Q: The target is the bacterial nucleotidyl transferase AbiEii toxin.

Target sequence: MRRFLPGYRKKNTTMNALYEAAREVCDFMAKRQWKFCIIGGLAVMRWGEARVTQDVDFTLITGFGNEEDFIEPLLDHFSGRIADAASFALANRVLLLQTSSEIPFDISLGALPYEEKIIENATLFSFDDNTVVPTCSADDLFIMKLFAAREKDWRDAEGIVLRQGKKLNLSYISSYLGQLCSATDRPEILDVARRILEGKP

Starting nanobody, numbered sequentially: QVQLVESGGGMVQPGGSLRLSCAASGFNIGSSYMSWVRRAPGKGPEWVSYIYGPEGTTLYADSVKGRFTISRDNAKNTLYLQMNSLKPEDTALYYCARFYPFQPGLNYWGQGTQVTVSS

Predicted complex (target, then binder):
């Protein structure tokens, strides 16, 4: 998600500030009984090897045709990071926002069956005493990192394998990553996934 | 280069039918998440239907379920939308779109074809 941000100057962000922002956004969505979870770099803090991250990423289930019912309250409360963030979100299915403390966060507007599955598999995690929030599963984080296919995403995927080991559901990963790769004609990603799962470079 | 060219729009009375086509080039629609998106006057885009995967899995917005049918012909690299029981609220510019899950900046849209439903 960060590679889709406009070229703006990032503020130095402490992990405590990230956790507070994550809680603030999660509280906003939970009060509305929306279906969502944290993904991306903050989920890597839960499941993989910790690394510096400066924003929070979410998946939010909006379905098709009702996206404005979610975009409008979010933009009424939070600031967009780009001009006309609403139109961008409707066209690209990602809403680019920031908190009042200027912590950037991205919300993917989910509607696909696999995105519903990500939410079904999400569980609460305590990042600190004050931040208990839903994140995606390790399996789904691995799938998303493999499919994103950047060098840093594959390093994150290696860290997930290192930390989770046998806890990863290989049948589930093979099934859903396979579906994404088949739908987009990207079978080479499955070979990379196999090498990473086996611990080979 | 990627190109998506829509056709088949026009004027129709309520209750009527239209079939939209989208000729794709520069990529294989059978290896993509393909969508129909519409913009009604004064409104933003509304994603109305998807088709993807080797089995041709389809999804629909609630507003069009039972009335619209998305399909594709992979040999002709062409996407279709059969629209039945049309209503005035279906009046919109209809776009064909290619979608990349989890990489939203890579979505691609055609130029659209106008559908007008009026008595």
């Amino acid at each position: 998600m960060r590679r889709f941000l406009p070229g703006y100057r990032k503020k130095n962000t402490t992990m405590n500030a990230l956790y507070e922002a994550a809680r603030e956004v999660c509280d906003f969505m939970a009060k509305r009984q929306w279906k969502f979870c944290i993904i991306g770099g903050l989920a890597v803090m839960r499941w993989g090897e910790a690394r510096v991250t400066q924003d929070v990423d979410f998946t939010l289930i909006t379905g098709f045709g009702n996206e404005e019912d979610f975009i409008e309250p979010l933009l009424d409360h939070f600031s967009g990071r780009i001009a006309d963030a609403a139109s961008f979100a409707l066209a690209n299915r990602v809403l680019l926002l920031q908190t009042s403390s200027e912590i950037p966060f991205d919300i993917s507007l989910g509607a696909l069956p696999y995105e519903e599955k990500i939410i079904e598999n999400a569980t609460l995690f305590s990042f600190d005493d004050n931040t208990v929030v839903p994140t995606c599963s390790a399996d789904d984080l691995f799938i998303m990192k493999l499919f994103a296919a950047r060098e840093k995403d594959w390093r994150d995927a290696e860290g997930i394998v290192l930390r989770q080991g046998k806890k990863l559901n290989l049948s589930y990963i093979s099934s859903y990553l396979g579906q994404l790769c088949s739908a987009t004609d990207r079978p080479e990603i499955l070979d990379v996934a196999r090498r990473i799962l086996e611990g080979k470079p | 280069q990627v190109q998506l060219v829509e056709s088949g729009g026009g004027m129709v009375q309520p209750g009527g039918s239209l079939r939209l086509s989208c000729a794709a080039s520069g990529f294989n629609i059978g290896s993509s998440y393909m969508s129909w998106v519409r913009r009604a006057p004064g409104k933003g885009p509304e994603w109305v239907s998807y088709i993807y995967g080797p089995e041709g899995t389809t999804l629909y917005a609630d507003s069009v379920k039972g009335r619209f049918t998305i399909s594709r012909d992979n040999a002709k690299n062409t996407l279709y939308l059969q629209m039945n029981s049309l209503k005035p609220e279906d009046t919109a510019l209809y776009y064909c779109a290619r979608f990349y899950p989890f990489q939203p900046g890579l979505n691609y849209w055609g130029q659209g074809t106008q559908v007008t439903v009026s008595s």

A: All structures and effects here are model predictions, untested by experiment.

Q: What does p.Gly105Leu/p.Leu106Arg do in the nanobody's CDR3?

A: Gly105 grazes target Asn92, and Leu106 has no stable partner. Predicted binding is improved, making this variant the template for further mutations. Leu105 rests against target Phe88, which may outweigh placing Arg106 near the similarly charged target Arg186.

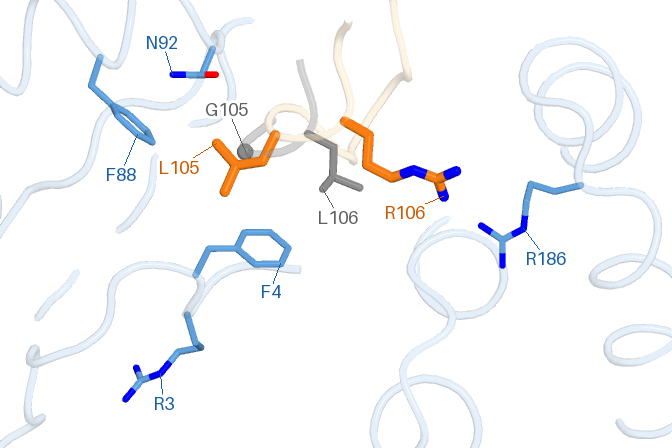
Mutations p.Gly105Leu/p.Leu106Arg appear near target Phe88 and Arg186, with old side chains gray, new ones orange and target residues blue. Each close-up shows one of several predicted models, with close polar atoms joined by dashes; a bond that most other predictions lack is treated as absent in the text.

Q: And p.Tyr100Arg/p.Arg106Tyr?

A: Tyr100 lies against target Thr184, with Arg106 near target Arg186. Predicted affinity falls sharply. Arg100 hydrogen-bonds to Thr184's backbone but may be repelled by Arg186. Tyr106 finds no partner, and binder Trp47 loses its bond to target Leu90.

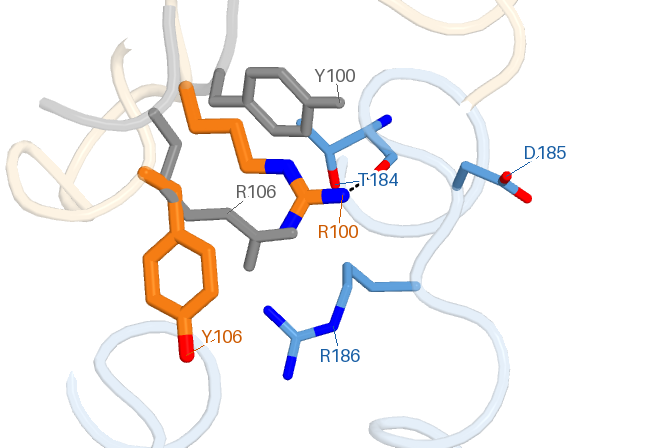
Target Thr184 and Arg186 accompany p.Tyr100Arg/p.Arg106Tyr.

Q: What about p.Ser32Ala/p.Tyr52Val, in CDR1 and CDR2?

A: Ser32 brushes target Ala183, while Tyr52 makes no lasting contact. The pair is predicted to boost binding greatly and becomes the template. Both new residues make only marginal contact, but binder Tyr50 gains a hydrogen bond to target Ala111's backbone, and binder Arg98 a salt bridge to target Asp185. Smaller side chains may let these neighbors settle in.

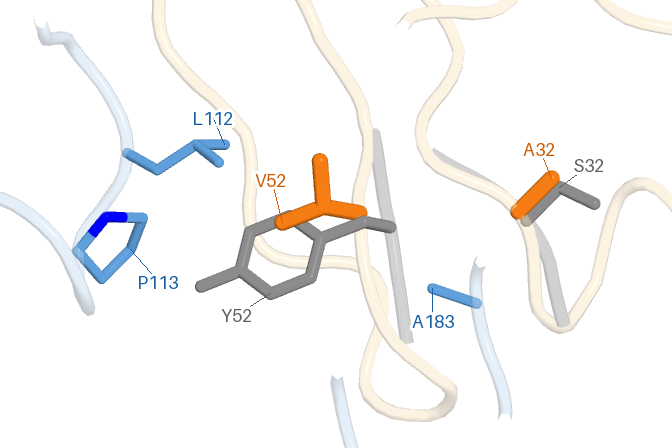
Target Leu112 and Ala183 accompany p.Ser32Ala/p.Tyr52Val.

Q: How does p.Pro101Asn/p.Pro104Gly fare?

A: In CDR3, Pro101 contacts target Leu112 and Leu180, and Pro104 target Asn92 and Val94. Predicted binding is much reduced. Asn101 hydrogen-bonds to target Arg93, Leu109 and Glu115, but Gly104 hardly engages and binder Arg98 loses its salt bridge. Removing both prolines probably loosens the loop.

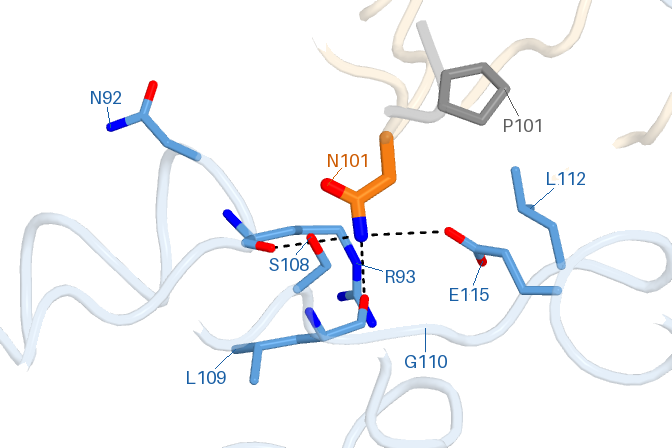
Target Arg93, Leu109 and Glu115 accompany p.Pro101Asn.

Q: What happens with p.Tyr50Trp/p.Pro104Ala?

A: Besides bonding to target Ala111, Tyr50 meets target Phe64, Leu112 and Pro113; Pro104 touches target Asn92 and Val94. The predicted effect is strongly negative. Trp50 reaches only target Phe64 and Arg93, and Ala104 only Asn92. The larger ring, lacking tyrosine's hydroxyl, seems to fit poorly.

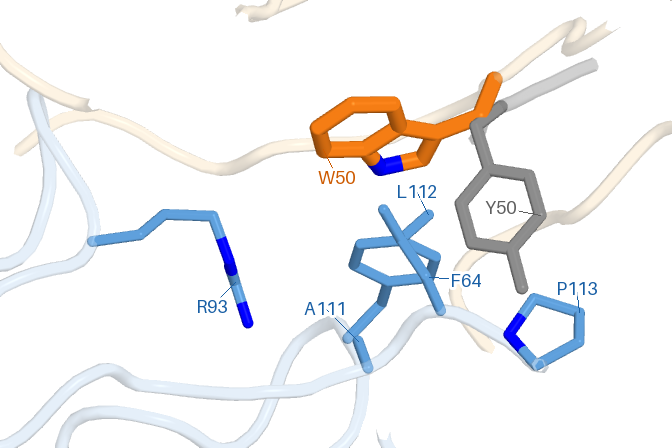
Target Phe64 and Ala111 appear beside p.Tyr50Trp.

Q: And p.Val52Tyr/p.Phe102Leu?

A: Val52 skims target Leu112, while CDR3's Phe102 nestles among target helix residues Tyr114, Glu115, Ile118, Met144, Phe147 and Leu180. Predicted affinity falls. Leu102 loses Glu115, Ile118 and Met144, probably underfilling this largely hydrophobic site. Tyr52 reaches target Pro113, but binder Tyr50 loses its hydrogen bond.

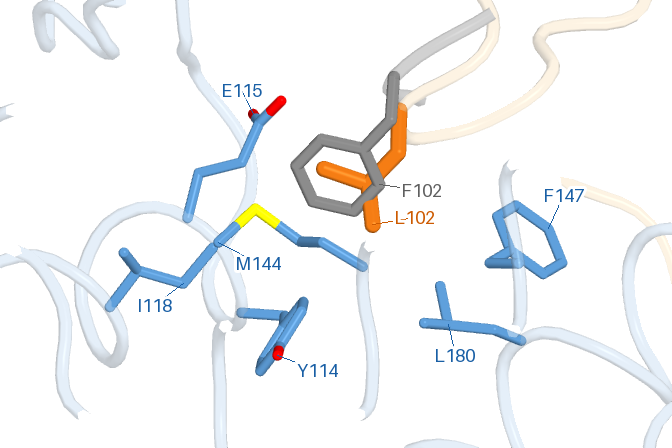
Target Tyr114, Ile118 and Met144 appear with p.Phe102Leu.

Q: What of p.Ser31His/p.Tyr33Phe in CDR1?

A: Ser31 bonds to target Ser182's backbone, and Tyr33 leans on target Leu112, Leu180 and Ala183. The variant is far inferior by the score. His31 still bonds to Ser182 and Phe33 keeps the ring's partners, so local contacts explain little, though binder Tyr50 lets go of target Ala111.

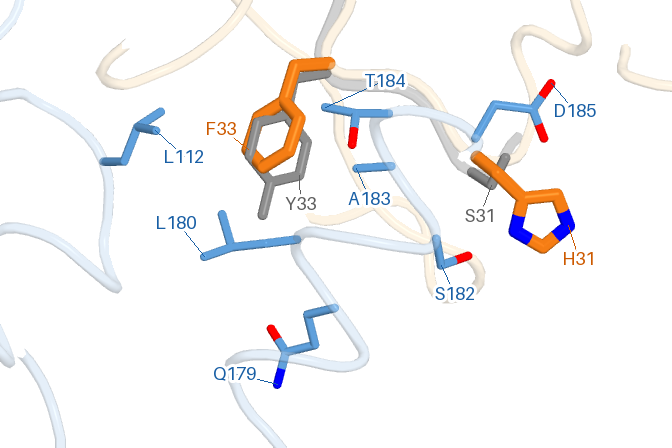
Target Leu112 and Ser182 accompany p.Ser31His/p.Tyr33Phe.

Q: How about p.Val52Ile/p.Gln103Tyr?

A: Val52 grazes target Leu112; CDR3's Gln103 touches target Phe147 and bonds to its backbone. Predicted binding is reduced. Ile52 meets target Pro113, and Tyr103 target Phe147 and Ala148, but binder positions 50 and 103 lose their hydrogen bonds. Extra packing apparently cannot compensate.

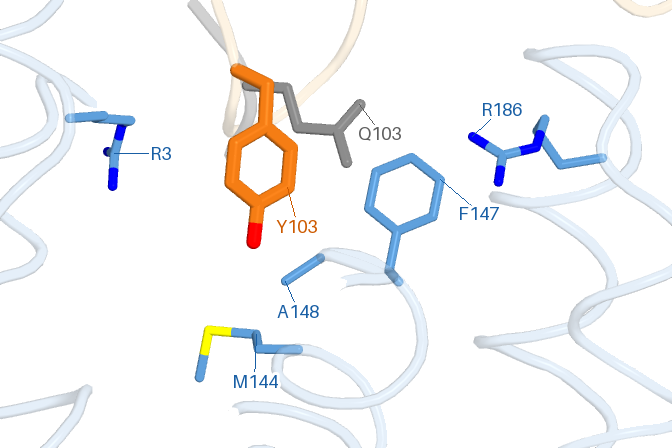
Target Phe147 and Ala148 appear beside p.Gln103Tyr.

Q: What does p.Arg98Tyr/p.Tyr100Phe do?

A: In CDR3, Arg98 pairs with target Asp185 and bonds to target Ala183's backbone, while Tyr100 contacts target Thr184. Predicted affinity falls steeply. Both replacements merely brush the target, and losing the charge pair is a plausible cause.

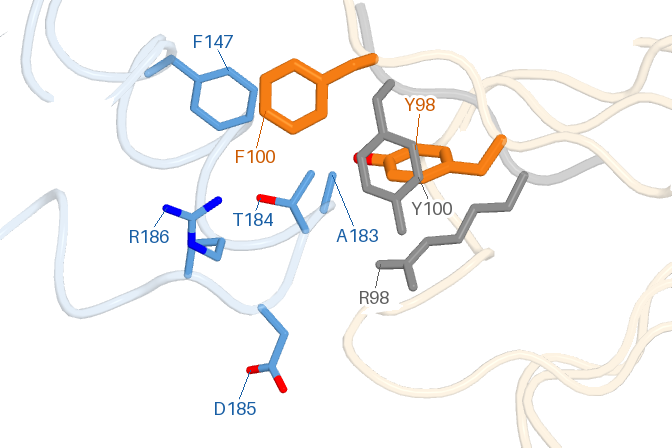
Target Ala183, Thr184 and Asp185 accompany p.Arg98Tyr/p.Tyr100Phe.

Q: And p.Tyr50Asn/p.Pro101Ala?

A: Tyr50 spans target Phe64 and Ala111 through Pro113; Pro101 sits against target Leu112 and Leu180. This is predicted to diminish binding greatly. Asn50 retains only Phe64, Ala101 scarcely makes contact, and binder Arg98's salt bridge disappears. Both replacements look too small for this nonpolar surface.

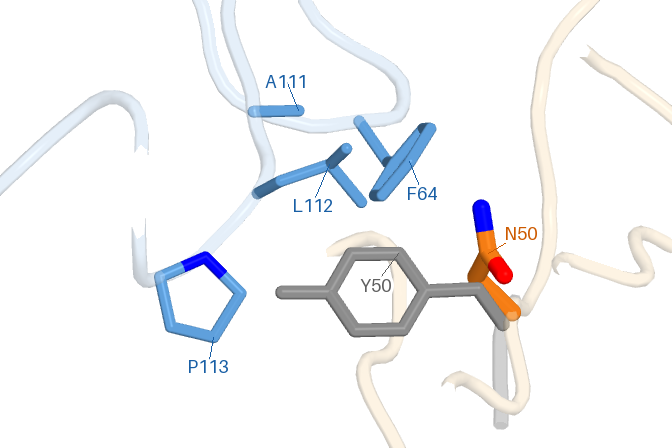
Target Phe64 and Pro113 appear with p.Tyr50Asn.

Q: What follows from p.Tyr100Trp/p.Pro101Gly?

A: Tyr100 rests on target Thr184, and Pro101 on target Leu112 and Leu180. The predicted effect is heavily negative. No reliable pose emerges, so blaming added bulk or flexibility is guesswork.

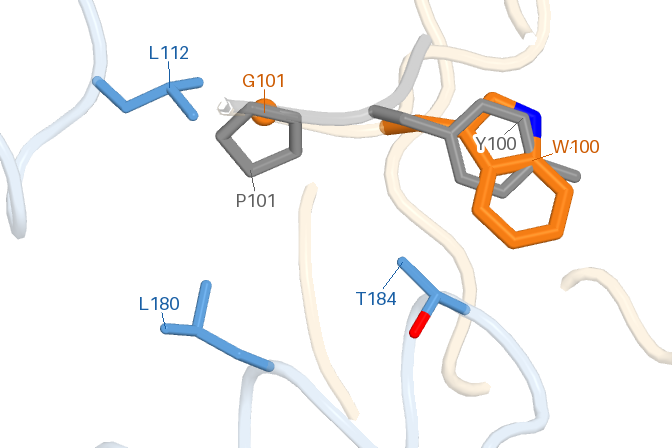
Target Leu112, Leu180 and Thr184 accompany p.Tyr100Trp/p.Pro101Gly.

Q: How does p.Thr57Asn/p.Pro104Ile fare?

A: CDR2's Thr57 brushes target Pro113, and Pro104 contacts target Asn92 and Val94. Predicted affinity rises, and this becomes the template. Asn57 stays peripheral, while Ile104 settles against target Phe147 and binder Gln103 shifts its hydrogen bond from there to target Arg93's backbone. Binder Val52 and Phe99 also gain packing, suggesting a better fit as CDR3 rearranges.

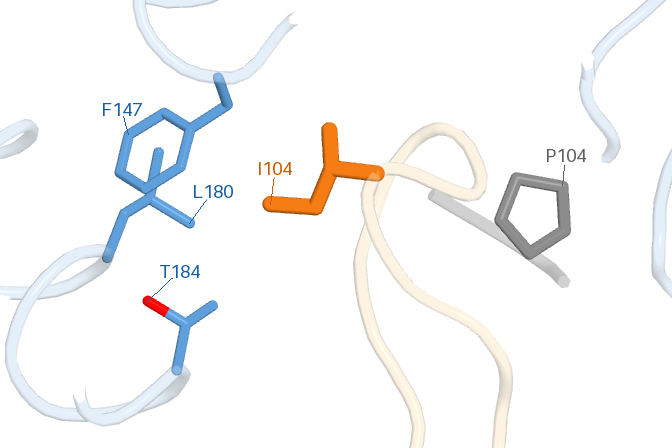
Target Phe147 appears with p.Pro104Ile, the earlier binder overlaid on the variant's pose.

Q: What about p.Ile104Pro/p.Leu105Gly?

A: Ile104 touches target Phe147, and Leu105 now target Thr184. Restoring the starting residues is far inferior by the score. Pro104 meets target Val94 and Gly105's backbone bonds to target Asn92, but binder Tyr50 loses its hydrogen bond. The larger aliphatic side chains may help position the loop.

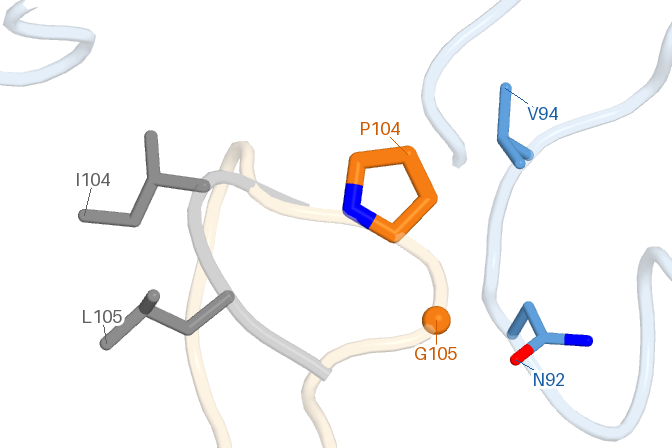
Target Asn92 and Val94 accompany p.Ile104Pro/p.Leu105Gly, the template overlaid on the variant's pose.

Q: And p.Pro101Lys/p.Gln103Tyr?

A: Pro101 contacts target Leu112, Glu115 and Leu180; Gln103 hydrogen-bonds to target Arg93 and Ser108. Predicted binding is greatly reduced. The complex is too uncertain to assign contacts, though both larger residues might crowd the site.

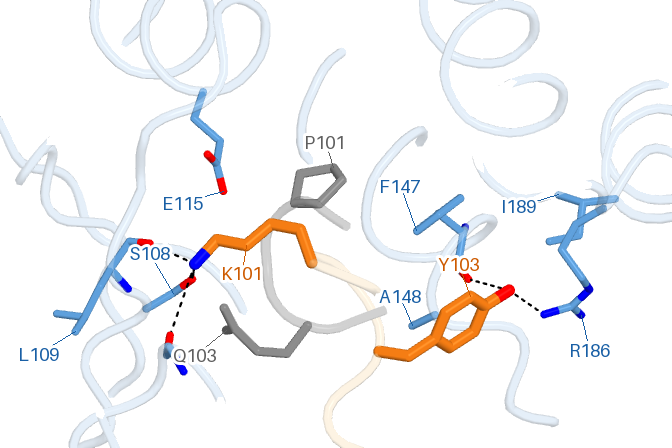
Target Arg93, Ser108 and Glu115 accompany p.Pro101Lys/p.Gln103Tyr.

Q: What happens with p.Phe99Thr/p.Ile104Glu?

A: CDR3's Phe99 lies against target Phe64 and Leu112, and Ile104 against target Phe147. Predicted affinity falls markedly. Neither replacement holds a contact, probably because polar side chains suit these hydrophobic partners poorly.

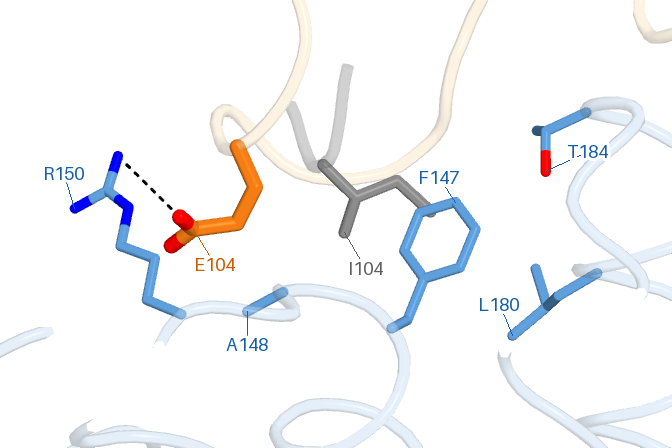
Target Phe147 appears beside p.Ile104Glu.

Q: What of p.Gly26Arg/p.Tyr33Val in CDR1?

A: Gly26 skims target Asp185, and Tyr33 covers target Leu112, Leu180 and Ala183. The predicted effect is strongly negative. Losing the ring may matter, but there is no dependable pose to confirm it.

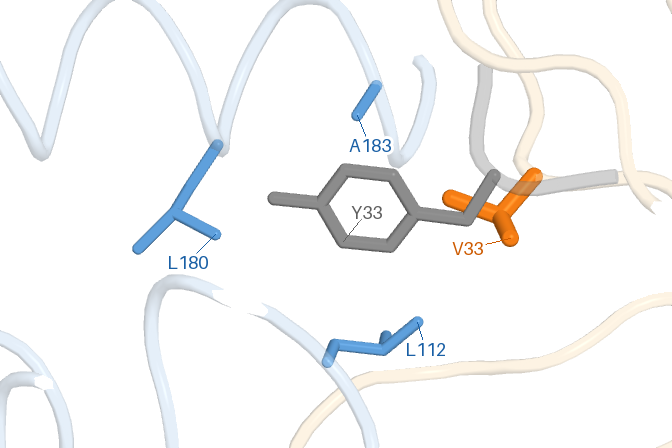
Target Leu112, Leu180 and Ala183 accompany p.Tyr33Val.

Q: How about p.Val52Leu/p.Pro101Asn?

A: Both original residues touch target Leu112, with Pro101 also on target Glu115 and Leu180. The pair is predicted to diminish binding severely. Its placement is uncertain, but every variant replacing Pro101 fares poorly, suggesting that the rigid ring shapes CDR3.

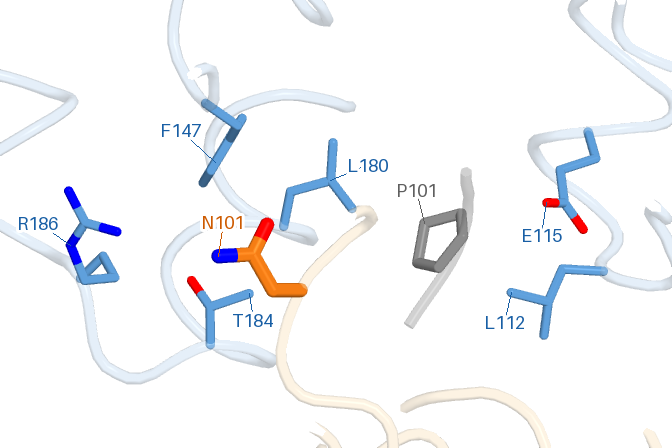
Target Leu112 and Glu115 appear with p.Pro101Asn, overlaid on the template's pose.

Q: And p.Tyr50Val/p.Ile104Phe?

A: Tyr50 covers target Phe64 and Ala111 through Pro113, and Ile104 meets target Phe147. Predicted binding is much reduced. Phe104 keeps Phe147 and adds target Ala148, but Val50 holds only Phe64, pointing to tyrosine's lost reach and hydrogen bond.

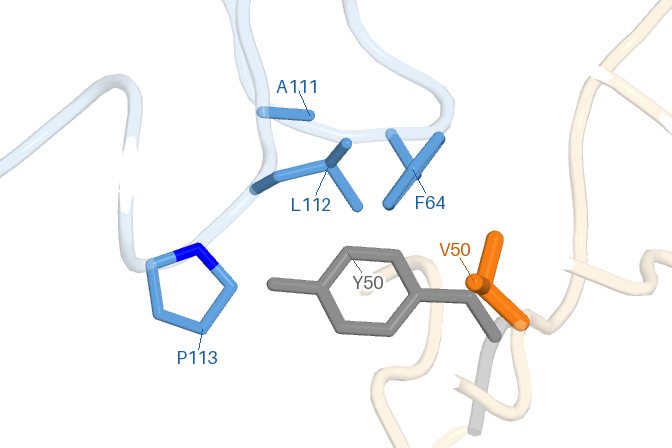
Target Phe64 and Ala111 appear beside p.Tyr50Val.

Q: Which design is best overall?

A: The template carrying p.Ser32Ala/p.Tyr52Val/p.Thr57Asn/p.Pro104Ile/p.Gly105Leu/p.Leu106Arg is far superior to the start by the score, with a confidently modelled interface.

Its sequence: QVQLVESGGGMVQPGGSLRLSCAASGFNIGSAYMSWVRRAPGKGPEWVSYIVGPEGNTLYADSVKGRFTISRDNAKNTLYLQMNSLKPEDTALYYCARFYPFQILRNYWGQGTQVTVSS

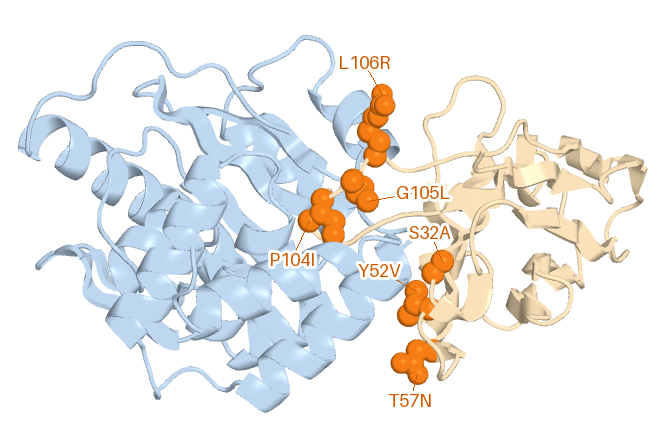
The final complex shows the target pale blue, the binder pale orange and mutated side chains as orange spheres.

Q: What does this target want from a binder?

A: The predictions favor covering its hydrophobic surface with rings: binder Tyr33, Tyr50, Phe99 and Pro101 around target Leu112, and binder Phe102 against target Tyr114, Ile118 and Met144. They also favor a compact Val52 and aliphatic Ile104 and Leu105 in the binder. The preferred polar links run from Tyr50 to target Ala111, Arg98 to target Asp185, and Gln103 to target Arg93 and Ser108.

They disfavor replacing binder Tyr50 or Pro101, shrinking the contacting aromatics, and trading hydrophobic packing for polar groups. Since the mutations all come in pairs, each residue's individual contribution remains an inference.